How does a small protein grip a surface where exposed backbone, which needs hydrogen-bond partners, runs between greasy side chains and charged ones? That is the problem posed by our target, a thioredoxin from Actinomycetota. Every structure and binding outcome here comes from computation, and none from measurement.

The target sequence: MQAVTDAEFPTTVLGSDKPVLVDFWAEWCGPCRQVSPILEEIAAEYGDKITIVKMNVDENPQTPASYRVTSIPTLNVYQNGEIVQSIIGAKPKSLLLKELDAFVS

Our starting minibinder, 91 residues long: RNFLKDREVEEEDVEDYKGKPRPTIIVRLPGIESLDDINEAIRQGMELAKDLPGYRLAEAAADENGEADFNDPDFDDEEDITAVNLYYVKQ

Computed backbone of the complex, before any changes:
Amino acid sequence: MQAVTDAEFPTTVLGSDKPVLVDFWAEWCGPCRQVSPILEEIAAEYGDKITIVKMNVDENPQTPASYRVTSIPTLNVYQNGEIVQSIIGAKPKSLLLKELDAFVS
Amino acid sequence: RNFLKDREVEEEDVEDYKGKPRPTIIVRLPGIESLDDINEAIRQGMELAKDLPGYRLAEAAADENGEADFNDPDFDDEEDITAVNLYYVKQ
């Protein structure tokens, strides 16, 4: 899964022609590690409809601050340069797919 | 349902990524019986943050007995999740 930096975010995420889900994570976050394999599965299954990337909030503090990401994991979906959904907390795959239904069905 | 009613609360100092201890309130909201309960419990946890001056919610997760493993092949998303854990850190 592609990692995105603060510098790359405007082009890679905001400039994308597909919806982009950004996984905000950190090394100290145990539940973030539970979500990462689920997101790899979703990316493999729905990569033609949604792009999934990750951003380390300790290494890239500017983007999380600008979108007021204060807890992790947080999954933000961006479409046409704007945030269109925010999913808070570590959740199992079936719930994540339910919340992403507008983008993957 | 009111998941806050049966909350289990612990207080401890948890080291941040720089190794500095931060006062932390750990709240477990039991009684999750469905996927929809997970979202409502997280929402109630976010509301609880307003009653904890000087703290912010730093981490939230669905949980099974303190050690959820969503990626275990035997894990059942709907039956094995029993709680939500919330970590509030001192600002």

The binder lays its third strand along the backbone of target I72 and A90, with its first helix and several loops touching nearby. Each mutant is made from the running best, initially this design. Substitutions are always in the binder.

We begin with L35I/A58L/F70N. Helix residue L35 rests on target S94 and L95, strand residue A58 pairs with target I72, and loop residue F70 lies against target Q34, I38 and A90 to P92. Predicted affinity falls sharply, and no reliable complex emerges. A crowded strand or lost aromatic packing could be responsible, but we cannot separate the substitutions.

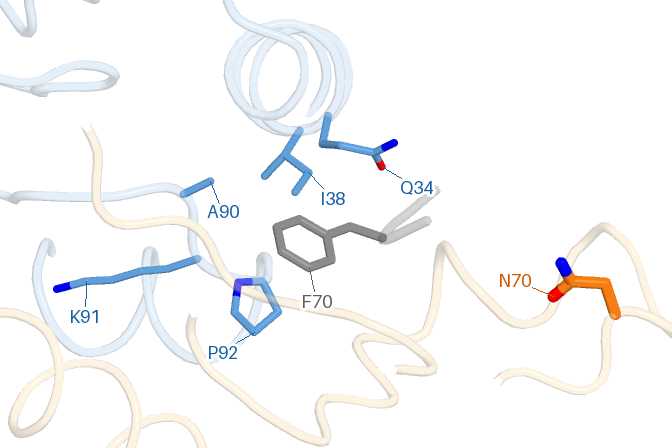
F70N on the earlier pose near target Q34, I38 and P92, with the old side chain gray, the new orange and target residues blue. Each close-up shows one of several predicted models, with close polar atoms joined by dashes; the text follows the consensus of the predictions, so the two can differ.

Y17F/F70P/N71S changes the loops. Besides the F70 patch, it involves Y17, against target W28 and D58, and N71, which hydrogen-bonds to target Q34 and touches P37. Predicted affinity is about unchanged, and we keep the starting design. F17 still meets target W28, but positions 70 and 71 disengage, and binder D77 releases target S94. The contacts don't explain why this costs so little.

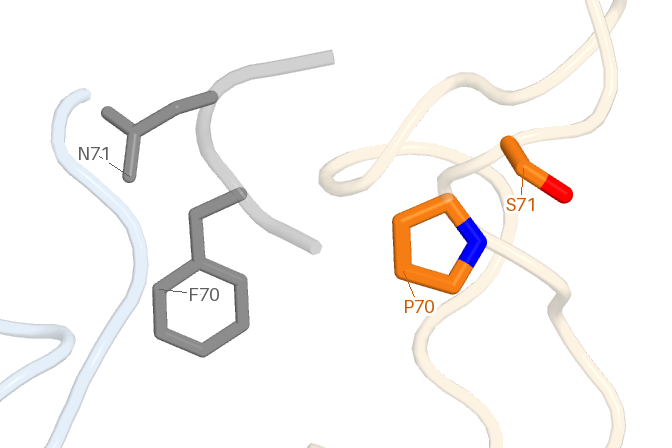
F70P and N71S, with the old binder laid onto the new pose.

A62L enlarges a strand alanine whose backbone pairs with target A90. The mutant scores far below the running best and cannot be placed with confidence. Probably leucine needs more room than the closely paired backbones allow.

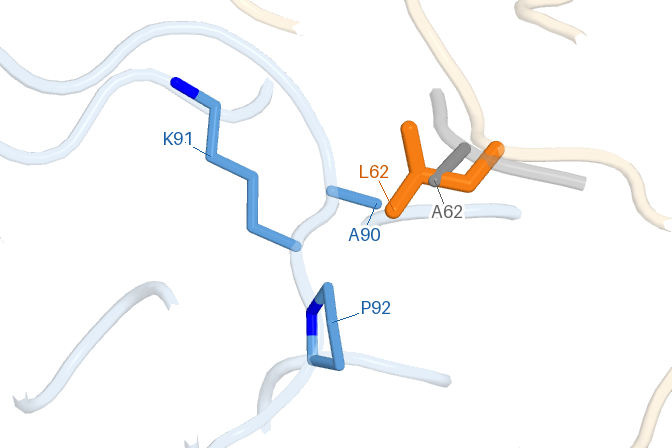
A62L beside target A90, K91 and P92.

A62I/D69L changes the same alanine and a loop aspartate that grazes target Q34. Predicted affinity is much lower, with no dependable binding geometry. Isoleucine branches next to the backbone, so crowding is again plausible, though D69L may contribute.

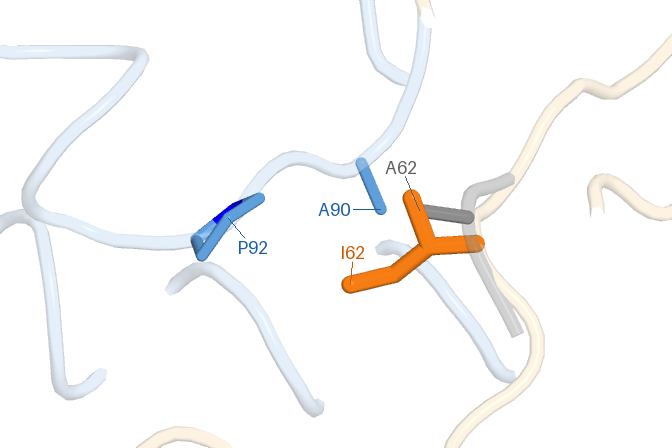
A62I beside target A90 and P92.

In A58L/A62M/D77F, the alanines paired with target I72 and A90 change along with loop residue D77, which touches target P92 and hydrogen-bonds to S94. The combination is predicted to diminish binding greatly, and its placement is uncertain. Every larger residue tried at 62, even flexible methionine, has accompanied a steep loss.

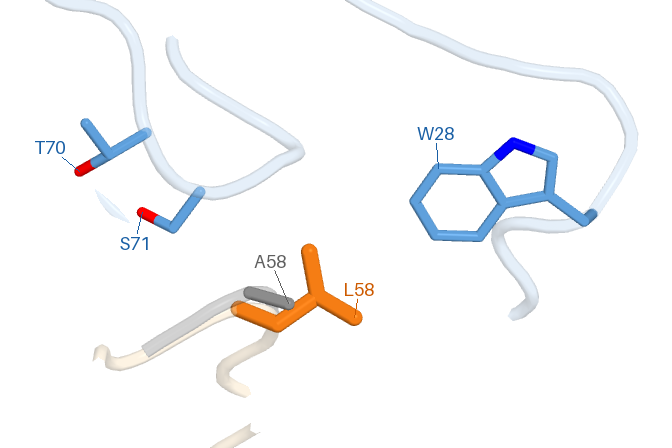
A58L with target W28, T70 and S71.

Now take E59A/D69Y/N71D. Strand residue E59 only brushes the target around W28, P31 and I72, D69 skims target Q34, and N71 bonds to that glutamine's backbone. Predicted affinity falls steeply, leaving no trustworthy pose. Aspartate lacks asparagine's side-chain hydrogen-bond donor, which is one possible cause.

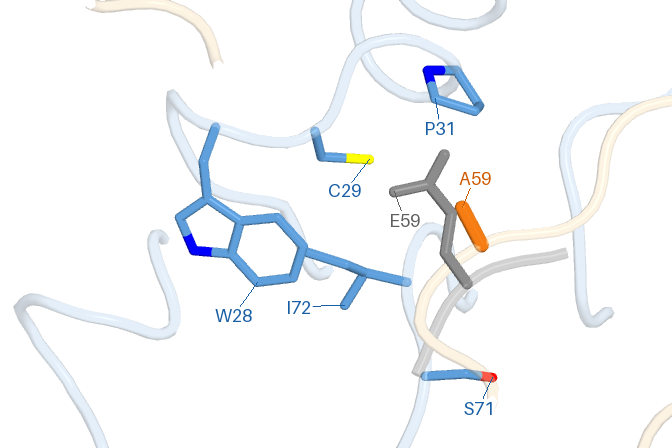
E59A among target W28, C29, P31, S71 and I72.

I42R/A61T/N71M alters a helix contact with target I88, a strand contact with target P31 and the loop's bond to target Q34. It scores far below the running best. With no convincing complex to inspect, we can only suspect the charge placed against a hydrophobic residue, the bulkier strand or the missing amide.

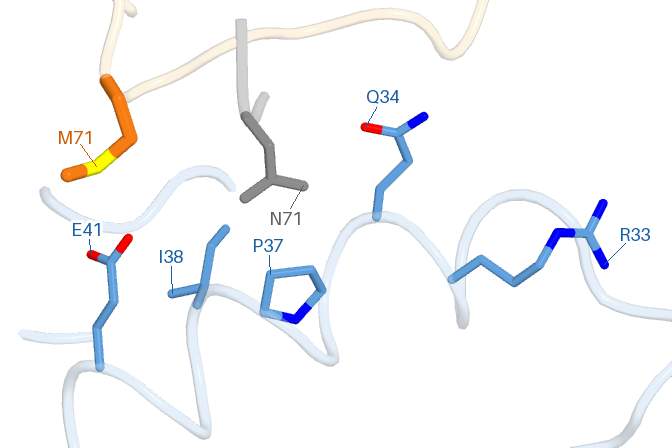
N71M on the earlier pose, near target Q34, P37 and I38.

Y17E replaces the loop tyrosine lying against target W28 and D58. Predicted affinity rises, and this becomes the running best. The glutamate sits near the negative charge of target D58, where we would expect repulsion, so the contacts don't account for the gain.

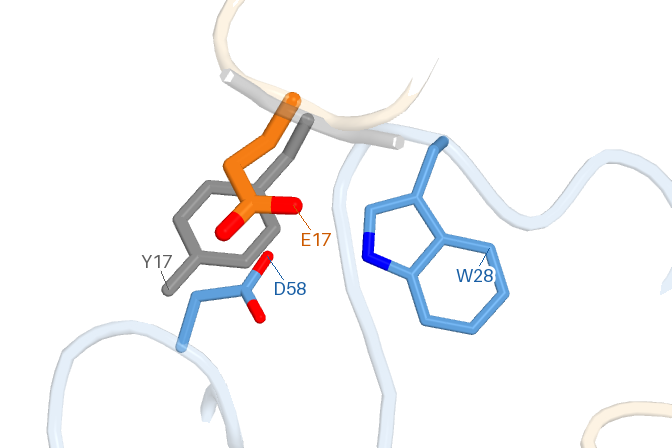
Y17E beside target W28 and D58.

On that background comes E10K/A58S/F70L. E10, in the first strand, has no lasting target contact, A58 pairs with target I72, and F70 covers the patch around target I38. The mutant scores above the running best, and we carry all three forward. K10 stays clear of the target, S58 keeps the backbone bond, and L70 touches target I38 and A90, while binder E17 now meets target W28. Serine may be small enough for the strand and leucine greasy enough for the patch, but no substitution earns individual credit.

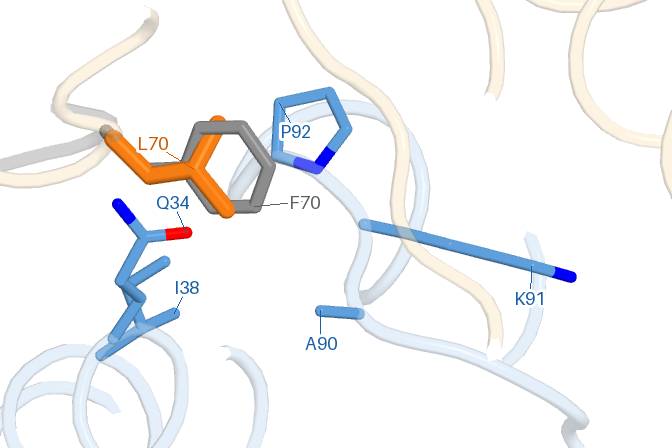
F70L with target Q34, I38, A90 and P92.

Next is E59A/L70F/N71D. E59 by now rests on target W28 and C29, L70 on target I38 and A90, and N71 still bonds to target Q34. Predicted affinity is far lower. F70 packs against target Q34, I38 and P92, but A59 and D71 hardly reach the target. Since phenylalanine served earlier, suspicion falls on E59A/N71D, a pair now seen in two large losses.

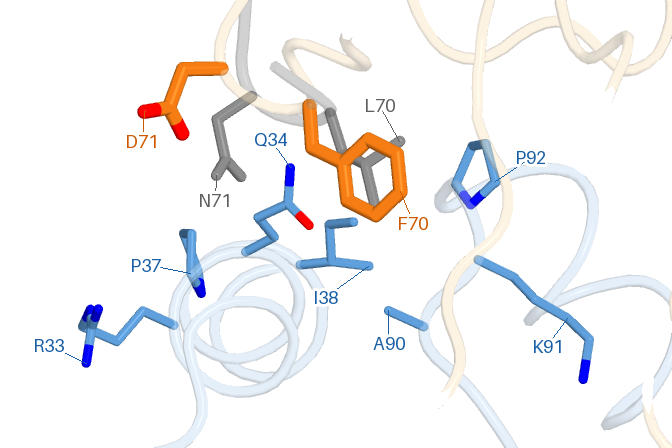
L70F and N71D near target Q34, P37, I38 and P92.

E17Y/N39M/A60S changes the glutamate beside target W28, a helix asparagine hydrogen-bonded to target K91 and E99, and a strand alanine paired with target A90. Together they are predicted to diminish binding severely, and the complex is unresolved. The mutant undoes a known gain, and methionine's inability to replace the amide's bonds may add to the cost.

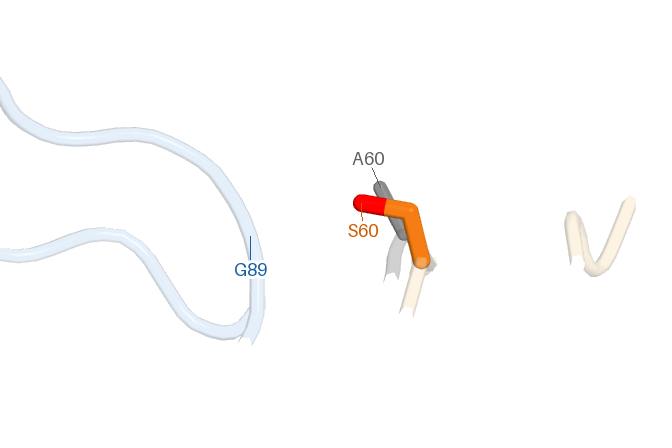
A60S beside target G89.

Consider E59L/L70Q, which replaces the glutamate on target W28 and C29 and the leucine on target I38 and A90. This pair is predicted to boost binding greatly, giving us a new running best. The binder shifts. L59 makes backbone hydrogen bonds with target I72 and A90 and nestles against I88 and G89, while Q70 touches target I38 and P92 and bonds to the backbone of K93. Binder E17 leaves target D58 to pair with the backbone of target E27, although binder D36 loses its salt bridge to target K98. A nonpolar residue at 59 plausibly lets the strand settle into a better register, but the two substitutions are not tested apart.

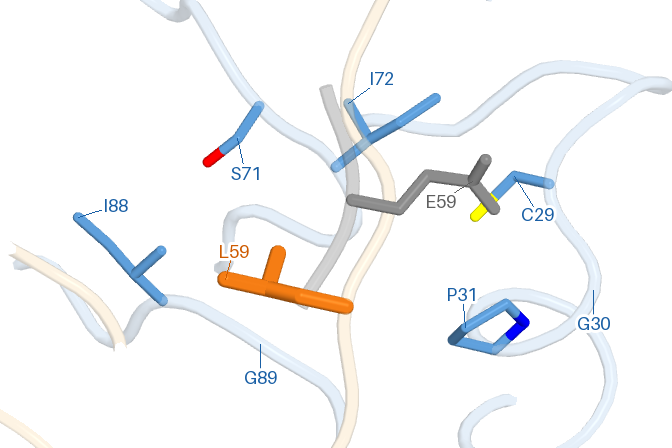
E59L among target P31, I72, I88 and G89.

In this pose, S58 fits against target C29, P31 and I72, and loop residue E67 leans on target Q34. With S58M/E67T, predicted affinity falls a long way. M58 lies against target W28 instead, T67 loses contact, and binder E17 and K18 let go of target E27. Methionine may be too long for serine's niche, echoing the mutants with leucine here.

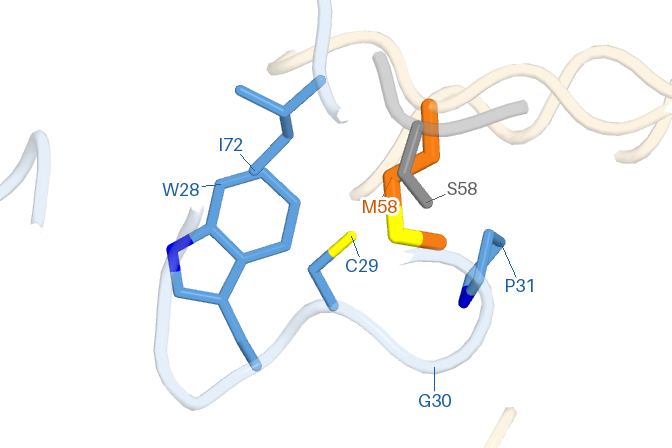
S58M with target W28, C29, P31 and I72.

D16E/L59G/Q91I changes a first-strand residue on target W28, the leucine on target I88 and G89, and the binder's terminal residue, which grazes target W28. The result scores far below the running best. E16 keeps its contact and I91 has no steady partner, while G59 loses leucine's packing and backbone bonds. Glycine's flexibility may loosen the strand.

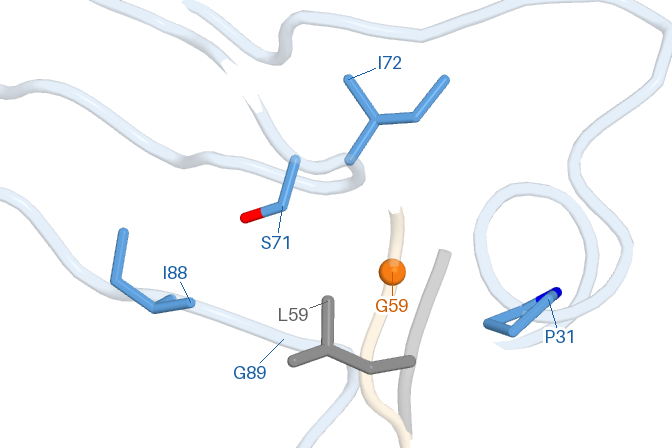
L59G near target I72, I88 and G89.

L57F/L59A/A60E stays within the third strand, where L57 touches target S71, L59 bridges target I72 and A90, and A60 meets target P31. Predicted affinity holds roughly level, so the running best stands. F57 and E60 preserve their predecessors' contacts, A59 retains the bond to target A90, and the binder's helix gains contacts with target K91 and E99. Those gains may offset the lost packing, so leucine at 59 appears dispensable in this combination.

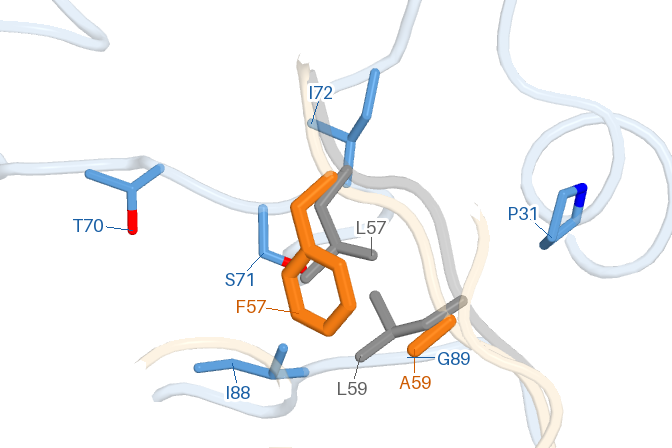
L59A and L57F with target S71, I72, I88 and G89.

What about R56D/E67D? Strand residue R56 lies on target W28 and forms a salt bridge with target D58, and E67 touches target Q34. Predicted affinity is much lower, and no pose can be trusted. Turning the salt bridge into a meeting of negative charges is the likeliest cause, though shortening E67 may matter too.

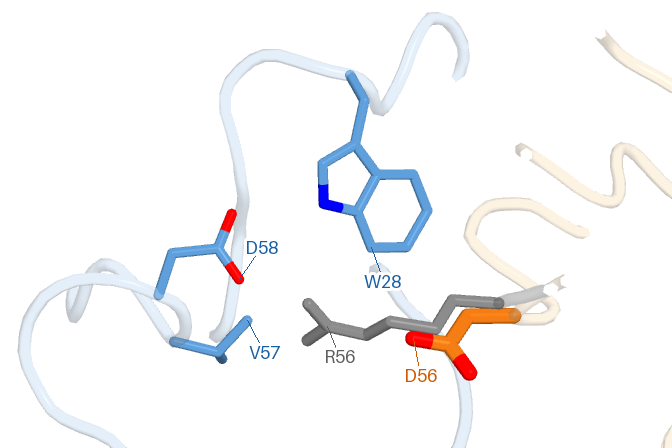
R56D on the earlier pose, beside target W28, V57 and D58.

Q70T shortens the loop glutamine that touches target I38 and P92 and bonds to the backbone of K93. It scores about level with the running best and is not kept. Threonine retains only the contact with target I38, suggesting that glutamine's other interactions add little.

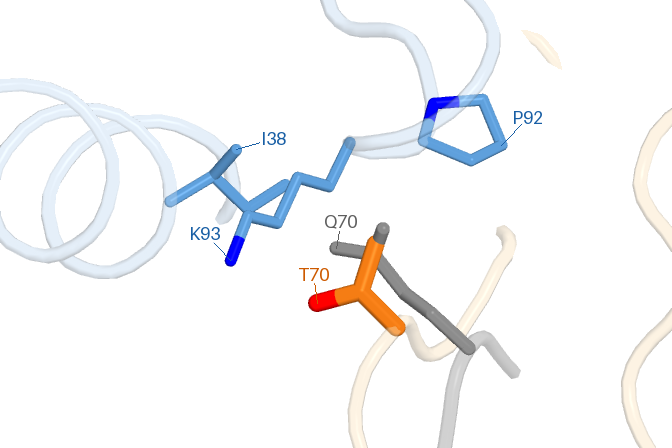
Q70T with target I38, P92 and K93.

The best design overall is therefore the one reached with E59L/L70Q. It carries E10K/Y17E/A58S/E59L/F70Q relative to the start, its predicted affinity is far higher, and its interface is modelled with confidence.

Its sequence: RNFLKDREVKEEDVEDEKGKPRPTIIVRLPGIESLDDINEAIRQGMELAKDLPGYRLSLAAADENGEADQNDPDFDDEEDITAVNLYYVKQ

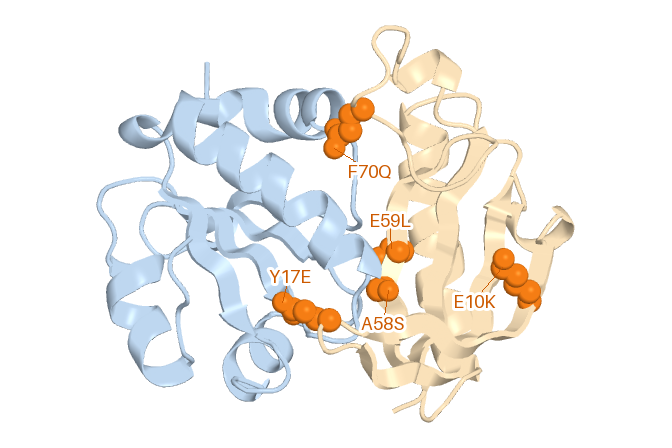
The final complex, with the target pale blue, the binder pale orange and side chains that differ from the start as orange spheres.

So what does this target want? The predictions favor a strand paired with the backbone of target I72 and A90, here through binder residues 57, 59 and 61. They favor small side chains at binder 58 and 62, a nonpolar residue such as leucine at 59, and arginine at 56 facing target W28 and D58. Around the strand, glutamate is preferred to tyrosine at binder 17, hydrophobic L35 and I42 cover target L95 and I88, and N39 offers an amide to target K91, although those helix residues are never varied alone. Binder position 70 accepts several kinds of side chain. The predictions argue against bulk at 62 and, on evidence from combined substitutions, against bulk at 58, glycine at 59 and aspartate at 56 or 71.